Engineer: The target is a protein described as a kinase inhibitor, possibly just one domain of it: MEKMRLTSPAFQDNGRIPARYTCDGDNMNPELRFENVPAGTKSLALVMEDPDAPNGLWVHWILWNIGPRVTTLVEQAEPREVVIGKNSWGHNQYGGPCPPSGSHRYIFRLYALDTTLDLAGTASKGQLDVAMQDHILAEASLTGLYGGG

The starting design is a 66-residue minibinder: RSPVYLKLYEIFSGYQGGLLDDPKYAAAFDKAAEIFIERHPEFNEDLYPDFDDFAELVKLFREAAK

Folding the sequences together gives this model.
């Protein structure tokens, strides 16, 4: 059985994220590809986070209610009928890697859900986690590295 | 200490906390924040910096920390 996968043509898992997708370039989301999404999926959620932040996760990008048949988010995506939540800068948008010092991990997490979520775009990552509880059919992740100057 | 400075510090510390415990990096942040605030007189405590503003601050910090 093939597991659900999250990949990008721009970098390999645990590979370096090209500067194009960071504050040192064009600050756009990379292309993301979703494979082997389980039958019964009603929506997808995607979270990009930096787990190396000292007091918890720093959320760079957070989306939910992605259509269950979506297989790709293109570069610089402006998806329709998706809720784009607030990143940790307080904005409903992608915020790329921008580490002041050192190399950080940036983890994209994809969740396949058996429901859609009734959450306003002001909801926190914590509220998303609560709303997903008991609805997750599958998870996948993709880790990129960026940093150093 | 201006309200804008405090907001920039809050955001920066949230993203890379612990870094500013080192006096070298604390001094670098103070210099970067000073330059940023001077360049952006339109900002006040009610006008929140976007990601591009944060990216500018980070680049100023990196230069000041050299």
């Amino acid at each position: 059985m093939e597991k659900m996968r999250l990949t990008s043509p721009a970098f390999q898992d645990n590979g370096r994220i090209p500067a194009r997708y960071t504050c040192d370039g064009d600050n756009m989301n990379p292309e993301l590809r979703f494979e082997n999404v389980p039958a019964g999926t009603k929506s997808l959620a995607l979270v990009m986070e930096d787990p190396d932040a000292p007091n918890g996760l720093w959320v760079h990008w957070i989306l939910w209610n992605i259509g269950p048949r979506v297989t790709t988010l293109v570069e610089q995506a402006e998806p329709r009928e998706v809720v784009i939540g607030k990143n940790s800068w307080g904005h409903n948008q992608y915020g790329g890697p921008c580490p002041p010092s050192g190399s950080h991990r940036y983890i994209f997490r994809l969740y396949a859900l058996d429901t859609t979520l009734d959450l306003a775009g002001t909801a926190s990552k914590g509220q998303l986690d609560v709303a997903m509880q008991d609805h997750i059919l599958a998870e996948a992740s993709l880790t990129g590295l960026y940093g150093g100057g | 200490r201006s309200p804008v400075y405090l907001k920039l510090y809050e955001i920066f510390s949230g993203y890379q906390g612990g870094l500013l415990d080192d006096p070298k990096y604390a001094a670098a942040f103070d210099k970067a924040a000073e330059i940023f605030i001077e360049r952006h007189p339109e900002f006040n405590e009610d006008l929140y910096p976007d990601f591009d503003d944060f990216a500018e601050l980070v680049k100023l910090f990196r230069e000041a920390a050299k």

How does it sit on the target?

Analyst: Every structure and binding change here is computed, with no measurement to confirm it. From binder helix 1, Tyr15 nestles among the target's Trp58, His60 and Cys98 to Pro100, hydrogen bonding to Tyr106. From helix 3, Phe51 and Phe54 lie against target Trp89 and Cys98, while Arg62 pairs with target Asp24. This design is our first parent sequence, the reference until a mutant beats it.

Engineer: What is the verdict on the binder substitution Gly14Ser?

Analyst: Neutral, by prediction. In helix 1, glycine only grazes target Trp58. Serine rests against it, and binder Tyr15 gains a hydrogen bond to target His60, but these bring no clear advantage, so the parent sequence stays.

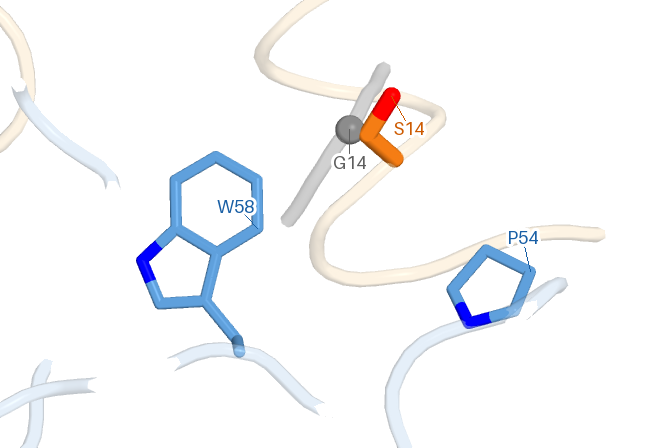
Gly14Ser beside target Pro54 and Trp58, with the old side chain gray, the new orange and target residues blue. Each close-up shows one of several predicted models, with close polar atoms joined by dashes; a bond that most other predictions lack is treated as absent in the text.

Engineer: Does Phe12Tyr improve complementarity at the interface?

Analyst: No, predicted binding worsens. This helix 1 phenylalanine lies on target Pro100, and the mutant cannot be placed reliably. An added hydroxyl may suit that nonpolar contact poorly.

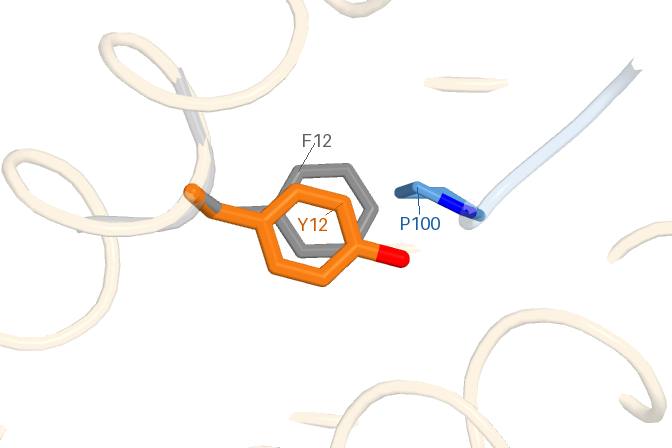
Phe12Tyr beside target Pro100.

Engineer: Assess whether Phe12Lys damages binding.

Analyst: It does; binding is expected to suffer. Again no dependable pose emerges. Lysine brings a charge, so both results suggest that target Pro100 prefers a nonpolar partner.

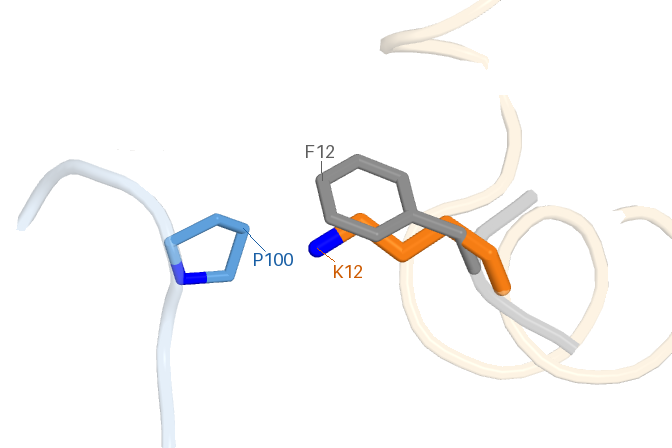
Phe12Lys beside target Pro100.

Engineer: Predict the consequence of Gly14Asp with Phe61Asn for target engagement.

Analyst: Probably weaker engagement, with the mutant's placement uncertain. Phe61 in helix 3 also covers target Pro100, which a small polar asparagine may do poorly. However, the new charge near target Trp58 could contribute too.

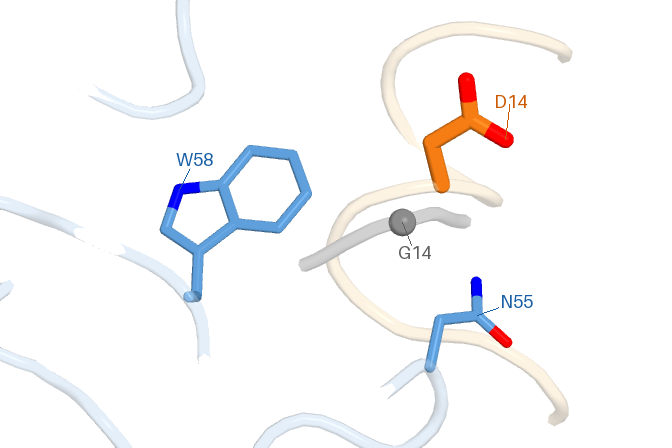
Gly14Asp near target Asn55 and Trp58.

Engineer: Does Arg62Ala leave binding unchanged?

Analyst: No, computed binding drops sharply, and no trustworthy pose remains. Arginine forms a salt bridge with target Asp24 and a hydrogen bond to the backbone of target Pro99. Alanine's methyl group can supply neither.

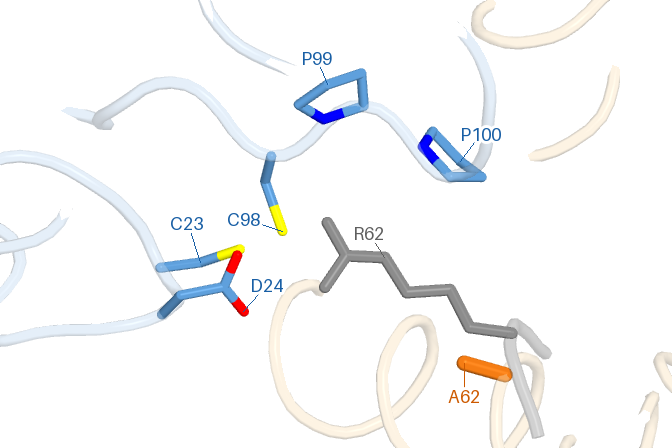
Arg62Ala near target Asp24 and Pro99.

Engineer: Your verdict on Ala55Leu?

Analyst: Detrimental, as modelled. This helix 3 alanine sits against target Cys23. Leucine may be too bulky there, though the mutant has no reliable structure to show it.

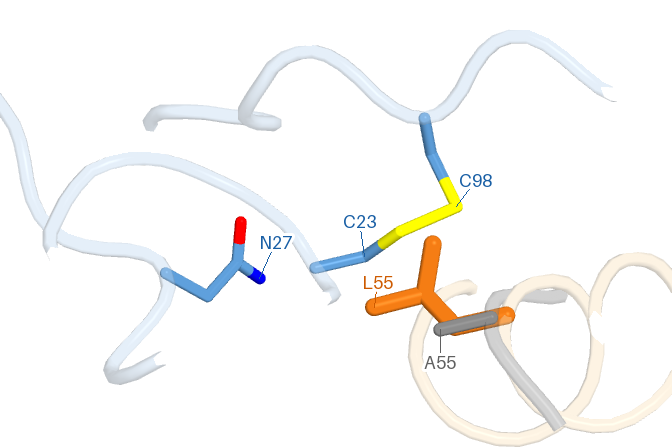
Ala55Leu near target Cys23, Asn27 and Cys98.

Engineer: Do Ile11Met and Val58Met together improve the fit?

Analyst: No, predicted binding is far worse. Binder Ile11 touches target Trp58, and binder Val58 touches target Cys98 and Pro100. Long, flexible methionines may fit less snugly than these branched residues, but the pose is unresolved and neither substitution can be singled out.

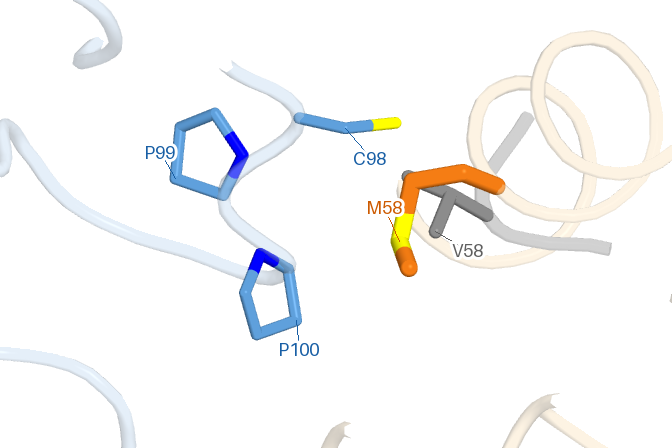
Val58Met near target Cys98, Pro99 and Pro100.

Engineer: Assess whether Gly17Ser with Asp46Asn harms binding.

Analyst: It doesn't; modelled binding is stable. Both lie in binder loops. Serine settles against target Pro54, which glycine only brushes, while position 46 has no lasting target contact either way. Neither is kept.

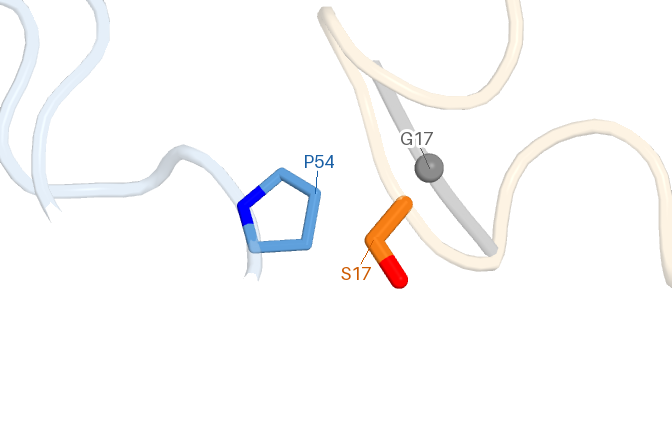
Gly17Ser beside target Pro54.

Engineer: What do you predict for engagement with Gly14Glu?

Analyst: Probably no change. Like serine, glutamate reaches target Trp58, and binder Tyr15 gains a hydrogen bond to target His60. A negative charge thus seems tolerable here, though the substitution is not adopted.

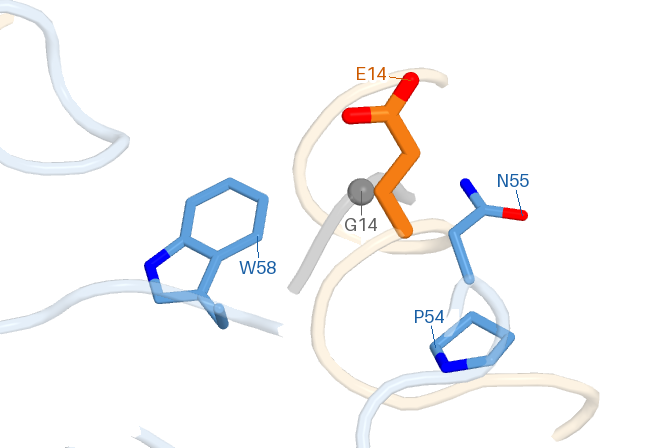
Gly14Glu near target Pro54, Asn55 and Trp58.

Engineer: Is binding unchanged by Arg62Ile?

Analyst: No, it is predicted to fall steeply, leaving no credible pose. Isoleucine offers more bulk than alanine yet also fares badly, suggesting that arginine's polar links to target Asp24 and Pro99 are what matter.

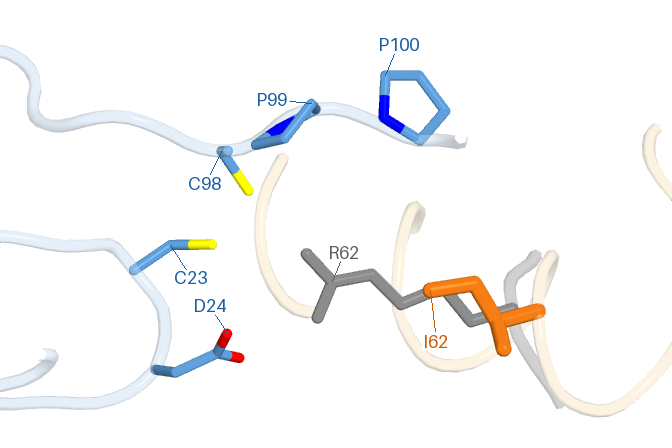
Arg62Ile near target Asp24 and Pro99.

Engineer: And the verdict on Pro49Lys?

Analyst: Neutral in the prediction. The loop proline makes no persistent target contact. Lysine adds a backbone hydrogen bond with target His91, without evident benefit, so the starting design remains the parent sequence.

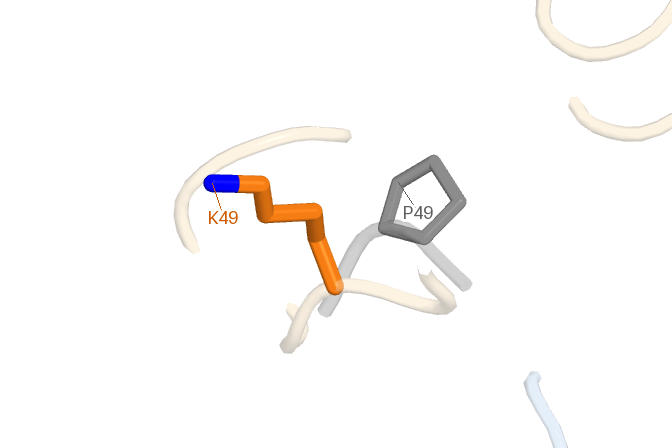
Pro49Lys, with no target residue close enough to be drawn.

Engineer: Does Phe54Tyr improve complementarity?

Analyst: No, computed binding worsens. Either ring contacts target Trp89 and Cys98, but binder Tyr15 loses its hydrogen bond to the target's Cys98 backbone. The extra hydroxyl may disturb that shared patch.

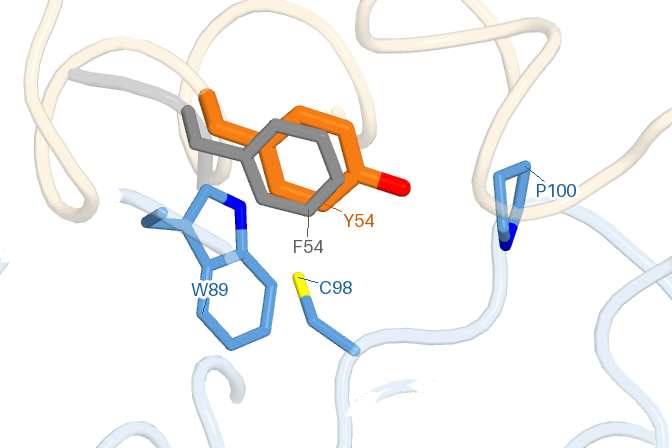
Phe54Tyr near target Trp89, Cys98 and Pro100.

Engineer: Assess whether Gly17Pro damages binding.

Analyst: It doesn't; predicted binding improves, and this mutant becomes the parent sequence. Proline leans on target Pro54, and binder Gln16 gains packing against target His104, although binder Tyr15 loses contact with target Pro99. Serine reaches Pro54 too, without a gain in its mutant, so proline may help by stiffening the loop.

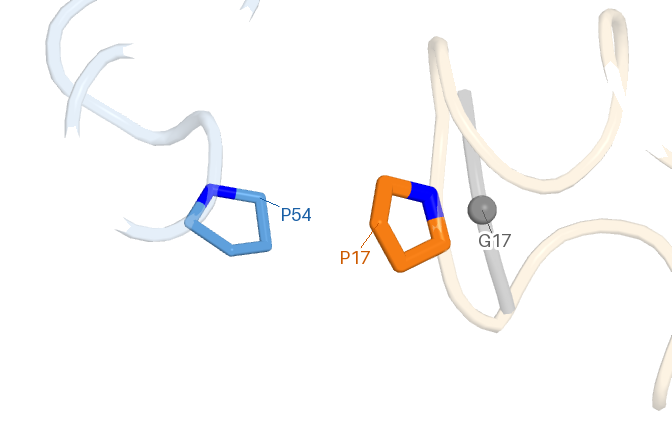
Gly17Pro beside target Pro54.

Engineer: Predict how Phe12Leu with Phe43Tyr affects engagement.

Analyst: Probably much stronger engagement, and both substitutions join the parent sequence. Leucine keeps the nonpolar contact with target Pro100, while loop position 43 has no steady target contact before or after. Binder Tyr15 gains a hydrogen bond to target Asp50 but stops packing against target Cys98, and binder Leu19 leaves target Ser101. These shifts don't readily explain so large a gain, and neither substitution can take sole credit.

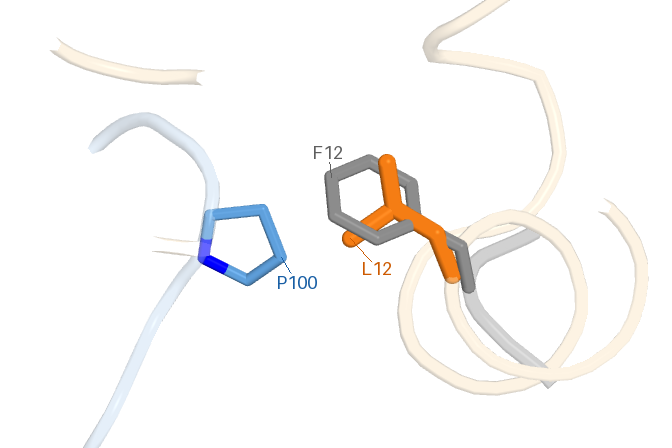
Phe12Leu beside target Pro100.

Engineer: Do Pro17Asp and Phe51Leu leave binding unchanged?

Analyst: No, modelled binding goes far down. Aspartate still touches target Pro54 but lacks proline's rigidity. Leucine keeps the target's Trp89 and Gly95 while trading Cys23, Asn27, Gly96 and Cys98 for His91 and Gln93. Binder Tyr15 regains target Cys98 and Pro99 but loses hydrogen bonds to target Asp50 and His60. Either substitution could be responsible.

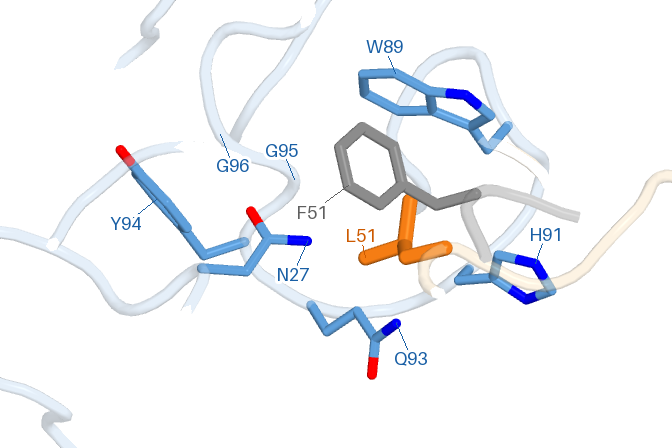
Phe51Leu near target Asn27, Trp89, His91, Gln93 and Gly95.

Engineer: What is the verdict on Asp50Tyr in the binder?

Analyst: Strongly detrimental, by prediction. Both residues touch target His91 from a loop, but binder Tyr15 again loses its hydrogen bonds to the target's Asp50 and His60. The larger ring may shift the binder, and new contacts from binder Leu19 and Tyr25 to target Pro100 and Ser101, respectively, apparently don't compensate.

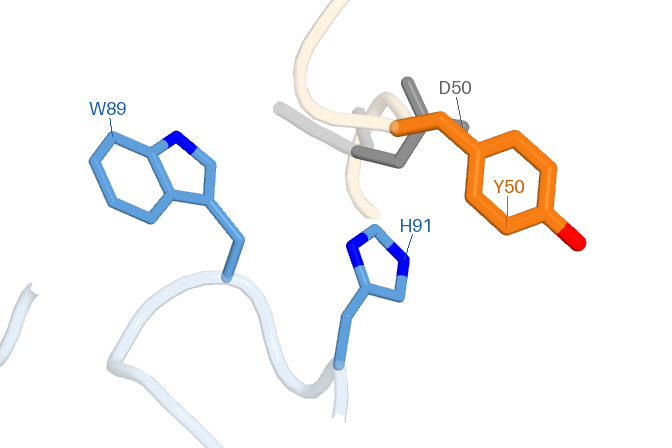
Asp50Tyr near target Trp89 and His91.

Engineer: Does Gly14Ser improve complementarity in the current parent sequence?

Analyst: Yes, predicted binding improves, and it is kept. Glycine and serine both make a backbone hydrogen bond with target Trp58 here, but the mutant adds packing of binder Ile11 against that tryptophan and binder Leu19 against target Pro100. Serine may steady the helix. Since it is neutral in the starting design, its value appears to depend on the surrounding sequence.

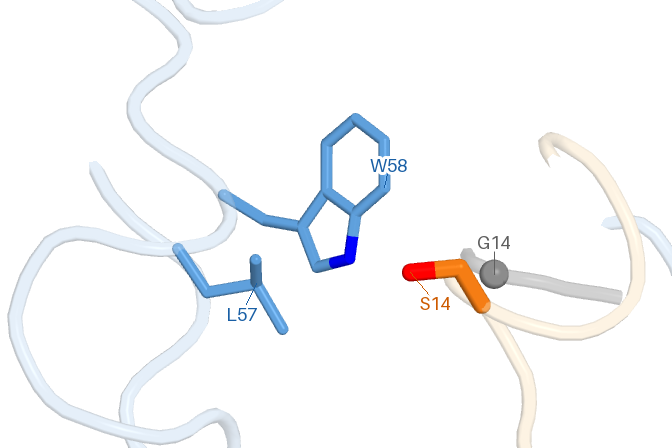
Gly14Ser near target Leu57 and Trp58.

Engineer: Which design comes out best overall?

Analyst: The one carrying Phe12Leu, Gly14Ser, Gly17Pro and Phe43Tyr. It has a confidently modelled interface and is predicted to bind far better than the start: RSPVYLKLYEILSSYQPGLLDDPKYAAAFDKAAEIFIERHPEYNEDLYPDFDDFAELVKLFREAAK

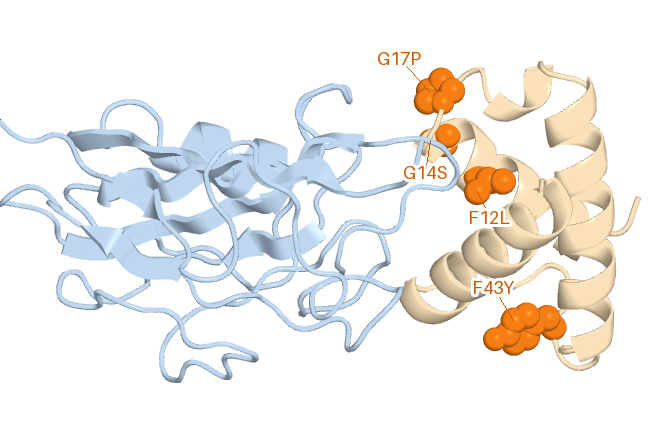
The final complex, with the target pale blue, the binder pale orange and side chains that differ from the start as orange spheres.

Engineer: So what does this target want from a binder?

Analyst: The predictions favor nonpolar cover for target Pro100, supplied by binder Leu12, Leu19, Val58 and Phe61, and phenylalanines at 51 and 54 against target Trp89 and Cys98. Polar anchors accompany that packing: binder Arg62 pairs with target Asp24, Tyr15 bonds to target His60 and Tyr106, and Gln16 to target Ser101 and His104, though no mutant tests positions 15 or 16. Rigid proline at 17 is favored, as are Leu12 and Tyr43 as a pair and, with those present, serine at 14.

In the binder, the predictions argue against alanine or isoleucine at 62, tyrosine or lysine at 12, tyrosine at 50 or 54, and leucine at 55. The paired substitutions Ile11Met with Val58Met, Gly14Asp with Phe61Asn, and Pro17Asp with Phe51Leu are also disfavored, although their individual effects remain unknown.